The target is a response regulatory domain-containing protein from Actinomycetota.

Target sequence: MTTAAKPIIIVYSDDSSVRSAIVAALGKRVAADMPEHQIQEFATGPALRAFVDRKSASGALRADLFILDGEAVPEGGMGIARQLKDEVFNCPPVLLITGRREDAWLAAWSRAEASVIHPIDPFTLANTVADLLRTQTTASIR

Starting minibinder sequence: NKKLLEIIKFLIQIVFQIYHLIKRLEKEGADEEIIDELYKIIKRVADIVERLEREIEEEEEEEQ

Modelled complex:
């Protein structure tokens, strides 16, 4: 009885080692009681933005969570988070990965639902992702 | 008020562009006083954005 689609997790960073660390931390399931997910990786802000714009225009945006590297270059995840939250109707949760704790106010200003600090702790990341996905399932009832 | 919203969007981009400059300067070992001043600039720009957003909300309420 698995009629629900797999969660789609969008991962953005220009740094392939960061993206690989995220993928490894999430594994096949973020928790024993969670379904297997699908990951879509983006290395540039323009590519991510084009994907979101195309899918939003068609009403077919299939993303359940954004994980954005706040220290990505040349376009950091915090600015992208703010754009997503301002422009996408019913935007899925956004998780930021930030550099230091004094950046927390800026992460909050971006309107992301959660943040974790570099370097990525796999346990913390997986637990945070699971919590966000559980909240998204409830919010998507419309 | 499309023109004001475009200005707000531009200022938001400036905030995050300066943030990324800060991160590059930190990696290059720049003087911490310079880093601190740049963080103050970001905060001031963010405050301006919030002020402009409130002005839009107030104008919309007055037009009802």
């Amino acid at each position: 009885m698995t009629t629900a689609a797999k969660p789609i997790i969008i991962v953005y960073s220009d740094d392939s080692s960061v993206r690989s660390a995220i993928v490894a931390a999430l594994g096949k399931r973020v928790a024993a009681d969670m379904p297997e997910h699908q990951i879509q990786e983006f290395a540039t802000g323009p590519a991510l933005r084009a994907f979101v714009d195309r899918k939003s225009a068609s009403g077919a945006l299939r993303a359940d969570l954004f994980i954005l590297d706040g220290e990505a270059v040349p376009e950091g995840g915090m600015g992208i988070a703010r754009q997503l939250k301002d422009e996408v109707f019913n935007c899925p949760p956004v998780l930021l990965i930030t550099g230091r704790r004094e950046d927390a106010w800026l992460a909050a200003w971006s309107r992301a639902e959660a943040s974790v600090i570099h370097p990525i702790d796999p346990f913390t990341l997986a637990n945070t992702v699971a919590d966000l996905l559980r909240t998204q399932t409830t919010a998507s009832i419309r | 008020n499309k023109k004001l919203l475009e200005i707000i969007k531009f200022l938001i981009q400036i905030v995050f562009q300066i943030y990324h400059l800060i991160k590059r300067l930190e990696k290059e070992g720049a003087d911490e006083e310079i880093i601190d001043e740049l963080y103050k600039i970001i905060k001031r720009v963010a405050d301006i954005v919030e002020r402009l957003e409130r002005e839009i909300e107030e104008e919309e309420e007055e037009e009802q």

All structures and binding effects here come from computation rather than measurement.

Problem: Is Val15→Tyr, in the binder's first helix, bad news for binding?

Solution: Yes, predicted binding suffers badly. Val15 rests against target Trp109, whereas the mutant cannot be placed on the target with confidence. Tyrosine's ring is probably too bulky here. The starting design remains the baseline.

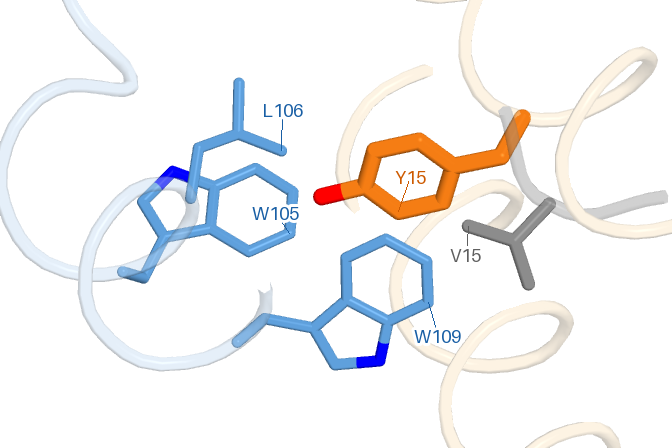
Val15→Tyr near target Trp105, Leu106 and Trp109, with the old side chain gray, the new one orange and target residues blue. Each close-up shows one of several predicted models, with close polar atoms joined by dashes; the text goes by what most predictions agree on, which may be fewer bonds.

Problem: Does Val15→Gln, at the same binder position, compromise binding relative to the baseline?

Solution: Yes, it is predicted to compromise it. No reliable bound arrangement emerges. Glutamine's longer, polar side chain is presumably a poor substitute for compact, nonpolar valine against target Trp109. Val15 stays.

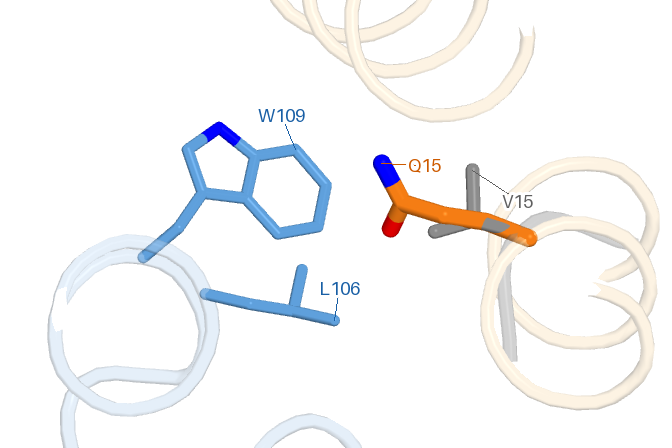
Val15→Gln near target Leu106 and Trp109.

Problem: Would Ile12→Thr, in the binder's first helix, tighten or loosen the grip on the target?

Solution: Neither, according to the prediction. Ile12 touches target Arg82 and Trp109, while the smaller threonine reaches only Trp109. Its contact with Arg82 therefore seems dispensable here. The baseline keeps Ile12.

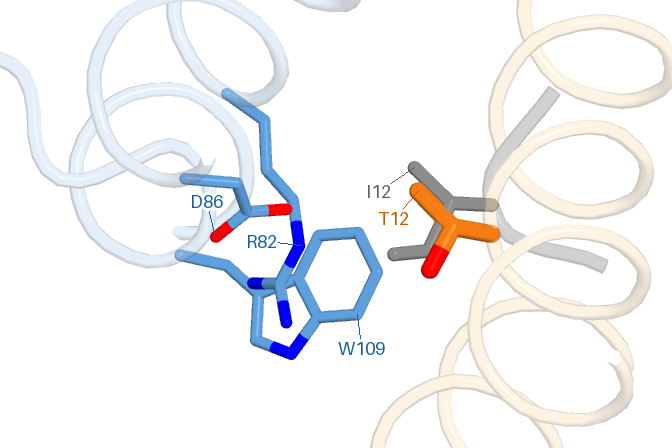
Ile12→Thr near target Arg82, Asp86 and Trp109.

Problem: True or false: Glu50→Asp, in the binder's second helix, strengthens binding to the target.

Solution: True, computed binding improves. Both acids hydrogen-bond to target Trp109, and binder Glu53 gains a salt bridge to target Arg111. Aspartate is one carbon shorter, so it may hold the same bond with less flexibility or let the helix settle more favorably. This mutant becomes the baseline.

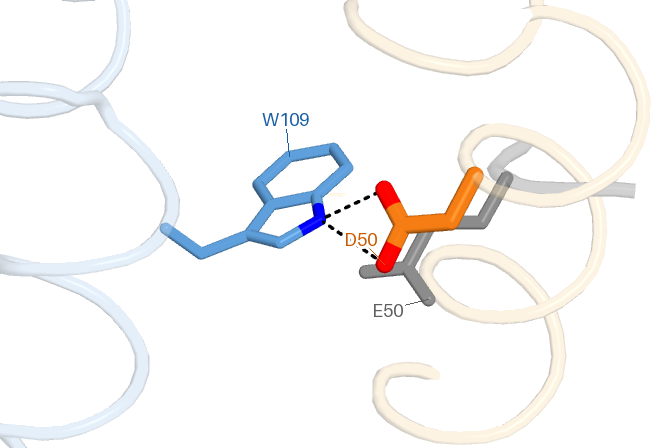
Glu50→Asp beside target Trp109.

Problem: How would binding shift if the binder took on Lys27→Arg in its first helix?

Solution: It is not expected to shift. Neither positively charged side chain makes lasting contact with the target, which probably explains the tie. Lys27 stays.

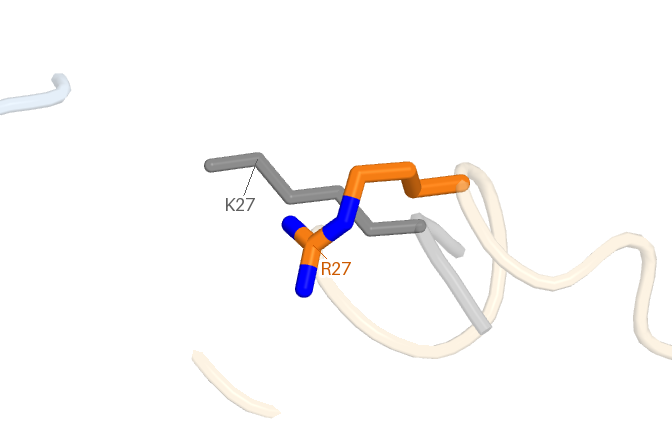
Lys27→Arg, with no target residue close enough to draw.

Problem: Is the Asn1→Ser/Tyr19→Phe mutant, altered at the binder's N-terminus and in its first helix, a poorer binder than the baseline?

Solution: No, it is predicted to be a better binder. Position 1 has no stable target contact either way. Phe19 keeps tyrosine's packing against target Met78, Asp103 and Leu106 but, lacking the hydroxyl, loses the hydrogen bond to Asp103. Binder His20 trades its hydrogen bond to the backbone of target Gly76 for contact with Val73 and Pro74, and binder Lys23 gains a salt bridge to target Glu71. A plain ring may suit this partly nonpolar patch, though neither replacement is tested alone. Both are carried forward.

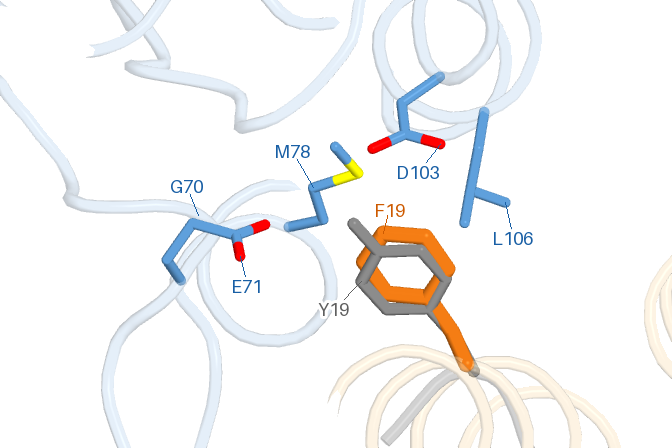
Tyr19→Phe near target Gly70, Glu71, Met78, Asp103 and Leu106.

Problem: Is Ile12→Arg/Glu53→Leu, one replacement in each binder helix, bad news for binding?

Solution: Yes, modelled binding suffers severely. In the baseline, Ile12 lies against target Arg82 and Trp109, and Glu53 forms a salt bridge with Arg82 while sitting near the like-charged target Asp86. The mutant yields no trustworthy complex. Putting a positive charge near Arg82 while removing its acidic partner is a plausible cause, but the two effects cannot be separated. Neither replacement is kept.

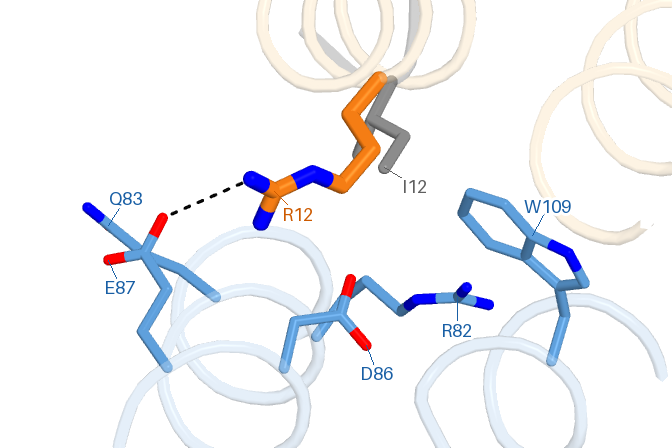
Ile12→Arg near target Arg82, Gln83, Asp86, Glu87 and Trp109.

Problem: Would His20→Glu, in the binder's first helix, tighten or loosen the grip on the target?

Solution: It is predicted to tighten it. His20 leans on target Val73 and Pro74, whereas Glu20 hydrogen-bonds to the backbone of Gly76 in the same loop. Binder Lys23 gives up salt bridges to target Glu71 and Asp103, moves clear of the like-charged Arg100, and bonds to the backbones of Gly70 and Ala72. A carboxylate accepts hydrogen bonds and lysine donates them, so the pair may complement this loop's backbone well. Glu20 joins the baseline.

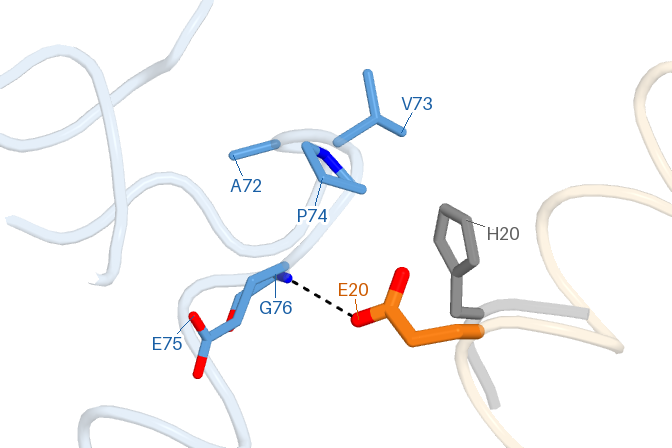
His20→Glu beside target Ala72 through Gly76.

Problem: True or false: Ile12→Trp, in the binder's first helix, strengthens binding to the target.

Solution: False; predicted binding gets much weaker. In this baseline Ile12 touches only target Arg82, while tryptophan also reaches Gln83, Asp86 and Trp109. Farther along, binder Lys23 reverts from its backbone bonds to salt bridges with target Glu71 and Asp103, and binder Tyr39 takes over from Glu26 in packing against target Arg100. The large ring may push the binder out of position despite touching more of the target. Ile12 stays.

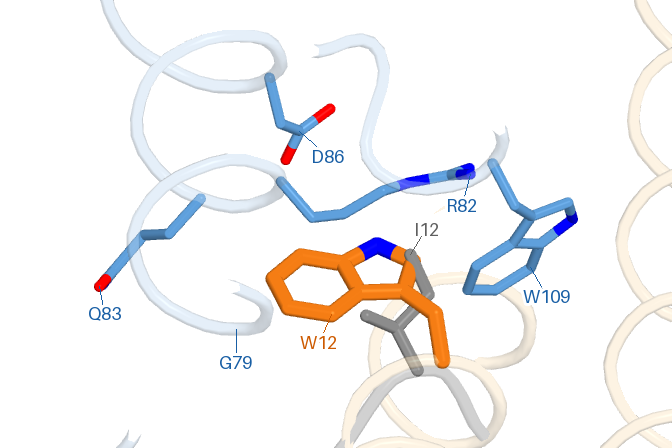
Ile12→Trp near target Gly79, Arg82, Gln83, Asp86 and Trp109.

Problem: How would binding shift if the binder took on Ala46→Leu in its second helix?

Solution: It is expected to weaken sharply. Alanine's methyl group sits against target Trp109, and with leucine the binder's placement becomes uncertain. There is probably too little room for the larger side chain, even though it is nonpolar. Ala46 stays.

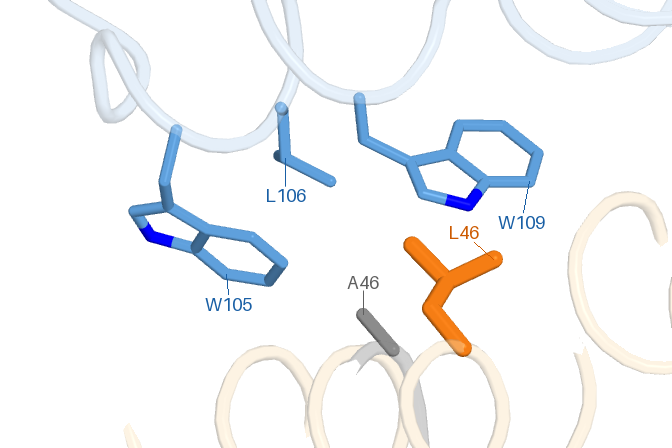
Ala46→Leu near target Trp105, Leu106 and Trp109.

Problem: With Ser1, Phe19 and Glu20 now in the binder, is the Lys27→Arg mutant a poorer binder than the baseline?

Solution: No, it is modelled as an equivalent binder. Lys27 has no lasting target contact, and arginine only grazes target Val73. Binder Ala46 also picks up contact with target Trp105, but neither addition appears to matter much. The baseline is unchanged.

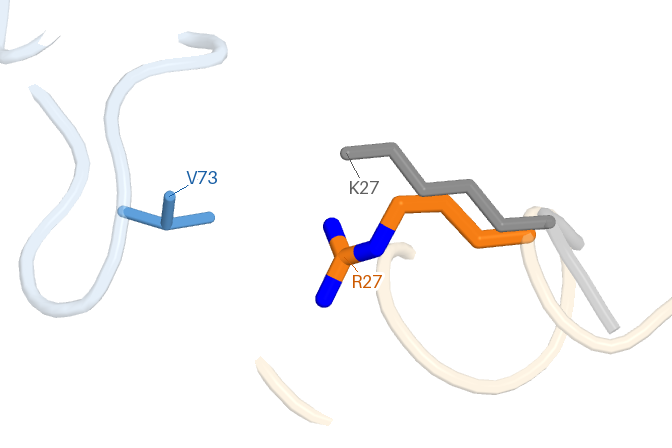
Lys27→Arg near target Val73.

Problem: Is Glu59→Ile, late in the binder's second helix, bad news for binding?

Solution: No, the prediction is neutral. Neither residue engages the target steadily, so isoleucine presumably has no target surface to bury itself against. A salt bridge appears between binder Glu32 and target Arg100 without evident benefit. Glu59 stays.

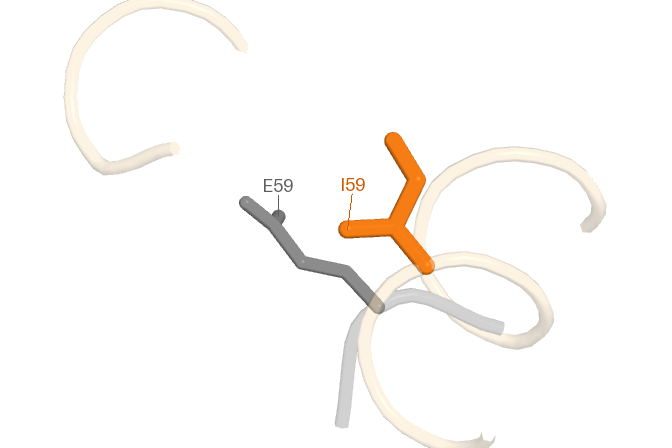
Glu59→Ile, with no target residue close enough to draw.

Problem: Does Arg24→Glu/Leu38→Thr, in the binder's first and second helices respectively, compromise binding relative to the baseline?

Solution: No, its computed binding matches the baseline. Neither position holds a target contact before or after, which may be why a charge reversal and a more polar side chain are tolerated together. Elsewhere, binder Glu32 and Tyr39 gain contacts with target Arg100, and binder Ala46 with target Trp105, to no clear effect. The pair is not kept.

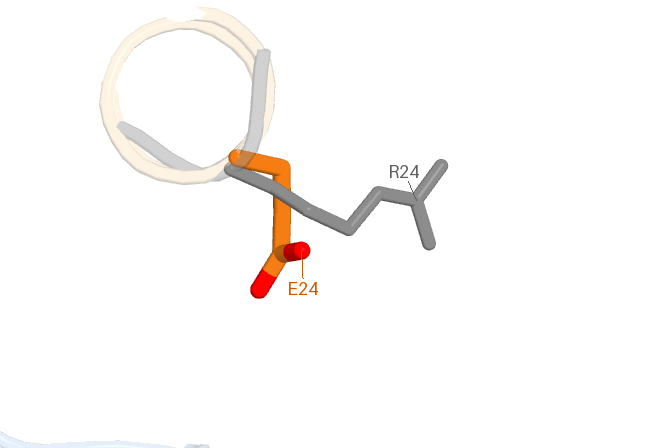
Arg24→Glu, with no target residue close enough to draw.

Problem: Would Val15→Phe/Glu20→Asp, both in the binder's first helix, tighten or loosen the grip on the target?

Solution: It is predicted to loosen it greatly. Phe15 extends valine's contact with target Trp109 to Trp105 and Leu106, while its binder neighbor Phe16 loses Leu106. Asp20 keeps the bond to target Gly76 and touches Glu75. Binder Lys23 exchanges its backbone bonds for a salt bridge to target Glu71, which now also lies near the like-charged binder Glu26. Crowding at position 15 would fit the tyrosine result, but the shorter acid could contribute too. Both replacements are dropped.

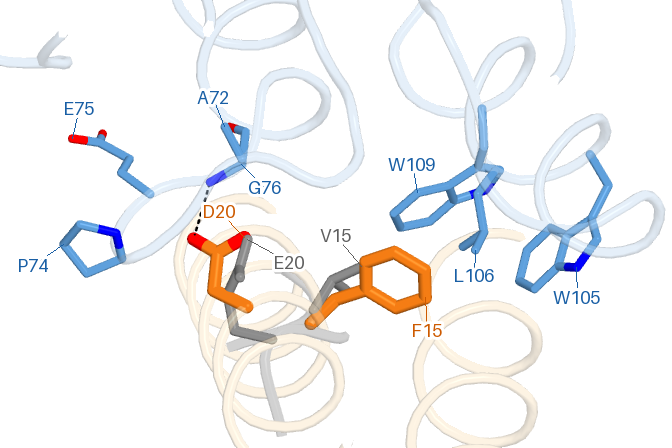
Val15→Phe/Glu20→Asp near target Ala72, Pro74, Glu75, Gly76, Trp105, Leu106 and Trp109.

Problem: True or false: Lys43→Gln, in the binder's second helix, strengthens binding to the target.

Solution: False; predicted binding is essentially unchanged. Both side chains lie against target Trp105, suggesting that this contact relies on their carbon chains more than on lysine's charge. Lys43 stays.

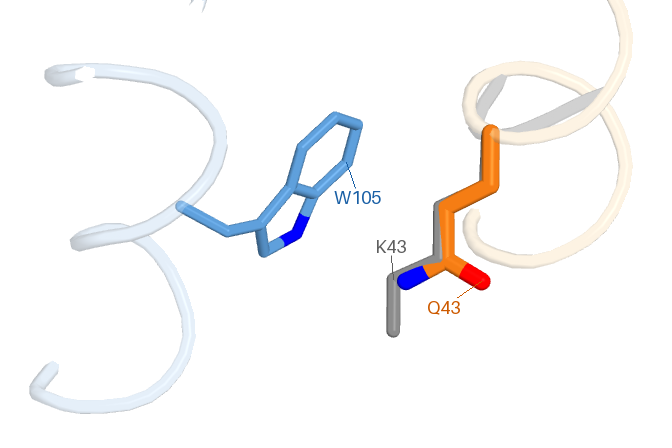
Lys43→Gln beside target Trp105.

Problem: How would binding shift if the binder took on Tyr39→Lys in its second helix?

Solution: It is expected to stay about level. Tyrosine's hydrogen bond to target Asp103 gives way to a salt bridge with Glu102, though the lysine also sits near the target's positive Arg100. Among other shifts, binder Glu20 and Lys23 lose their bonds to the backbones of target Gly76 and Ala72, while Lys23 pairs with target Glu71. Gains and losses may cancel. Tyr39 stays.

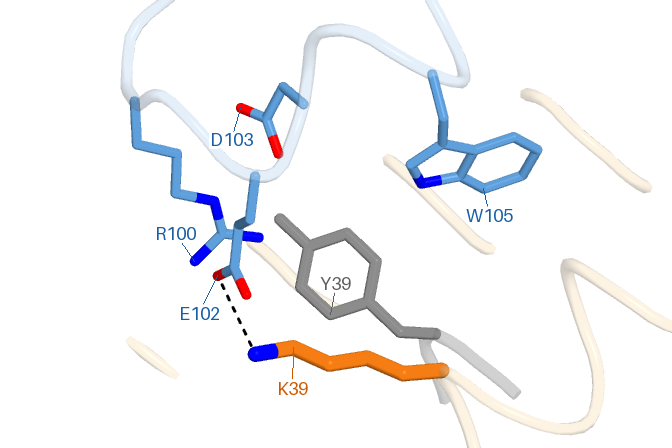
Tyr39→Lys near target Arg100, Glu102, Asp103 and Trp105.

Problem: Is the Ile42→Asn mutant, altered in the binder's second helix, a poorer binder than the baseline?

Solution: Yes, it is predicted to be a poorer binder. Both residues touch target Trp105, and binder Ala46 now does too, so lost contacts do not explain the decline. A polar amide probably suits the tryptophan ring less well than isoleucine's hydrocarbon does. Ile42 stays.

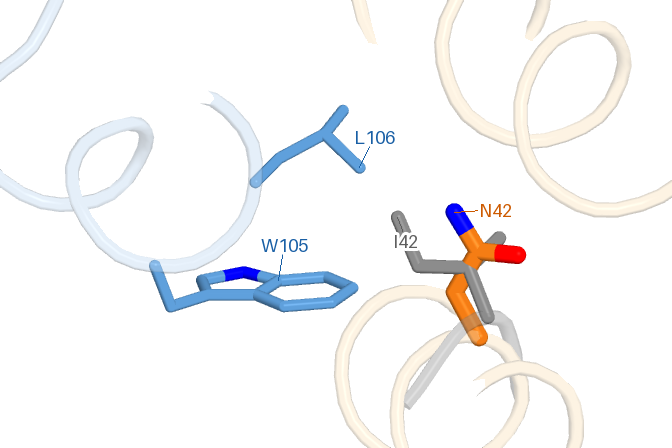
Ile42→Asn near target Trp105 and Leu106.

Problem: Is Leu5→Arg/Ile34→Val, one replacement in each binder helix, bad news for binding?

Solution: No, computed binding is about the same. Neither position makes persistent contact with the target in either design, which probably accounts for the tolerance. Neither replacement is carried forward.

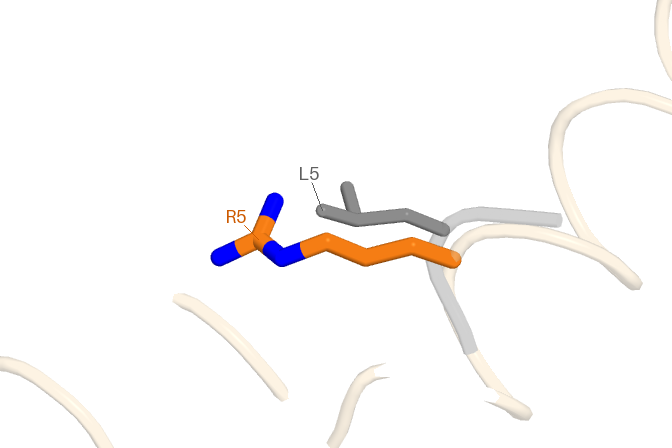
Leu5→Arg, with no target residue close enough to draw.

The best design overall carries Asn1→Ser/Tyr19→Phe/His20→Glu/Glu50→Asp. It is predicted to bind far better than the starting design, and its interface is modelled with confidence.

Final sequence: SKKLLEIIKFLIQIVFQIFELIKRLEKEGADEEIIDELYKIIKRVADIVDRLEREIEEEEEEEQ

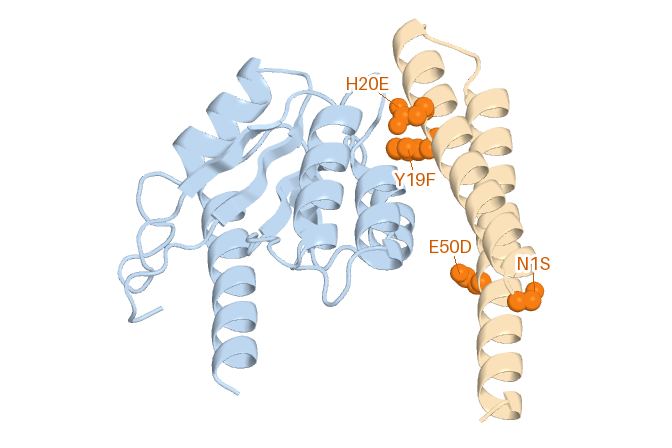
The final complex, with the target pale blue, the binder pale orange and side chains that differ from the start as orange spheres.

The predictions favor a closely fitted nonpolar face against the target's helices. Binder Val15, Ala46 and Val49 meet target Trp109, and positions 15 and 46 appear to need small nonpolar side chains. Binder Phe16 and Phe19 cover target Met78 and Leu106, although Phe16 and Val49 are never varied and Phe19 arrives only alongside Ser1. Against target Trp105, binder position 42 prefers isoleucine to asparagine, while position 43 accepts lysine or glutamine. Binder position 12, beside target Arg82, suits a modest side chain such as isoleucine or threonine.

Around that face, the predictions favor well-placed polar groups: binder Glu20 and Lys23 bonding to the target's loop backbone at Gly76, Gly70 and Ala72, and the short acid Asp50 bonding to target Trp109. The best design also has salt bridges from binder Glu26 to target Arg100 and from binder Glu53 to target Arg82 and Arg111. Binder position 39 can reach a target acid with either tyrosine or lysine.

What the predictions disfavor is bulk at binder positions 12, 15 and 46, polar amides at 15 and 42, and arginine at 12 combined with loss of the acid at 53. The replacements tried at binder positions 5, 24, 27, 34, 38 and 59, which have little or no target contact, leave predicted binding about where it is.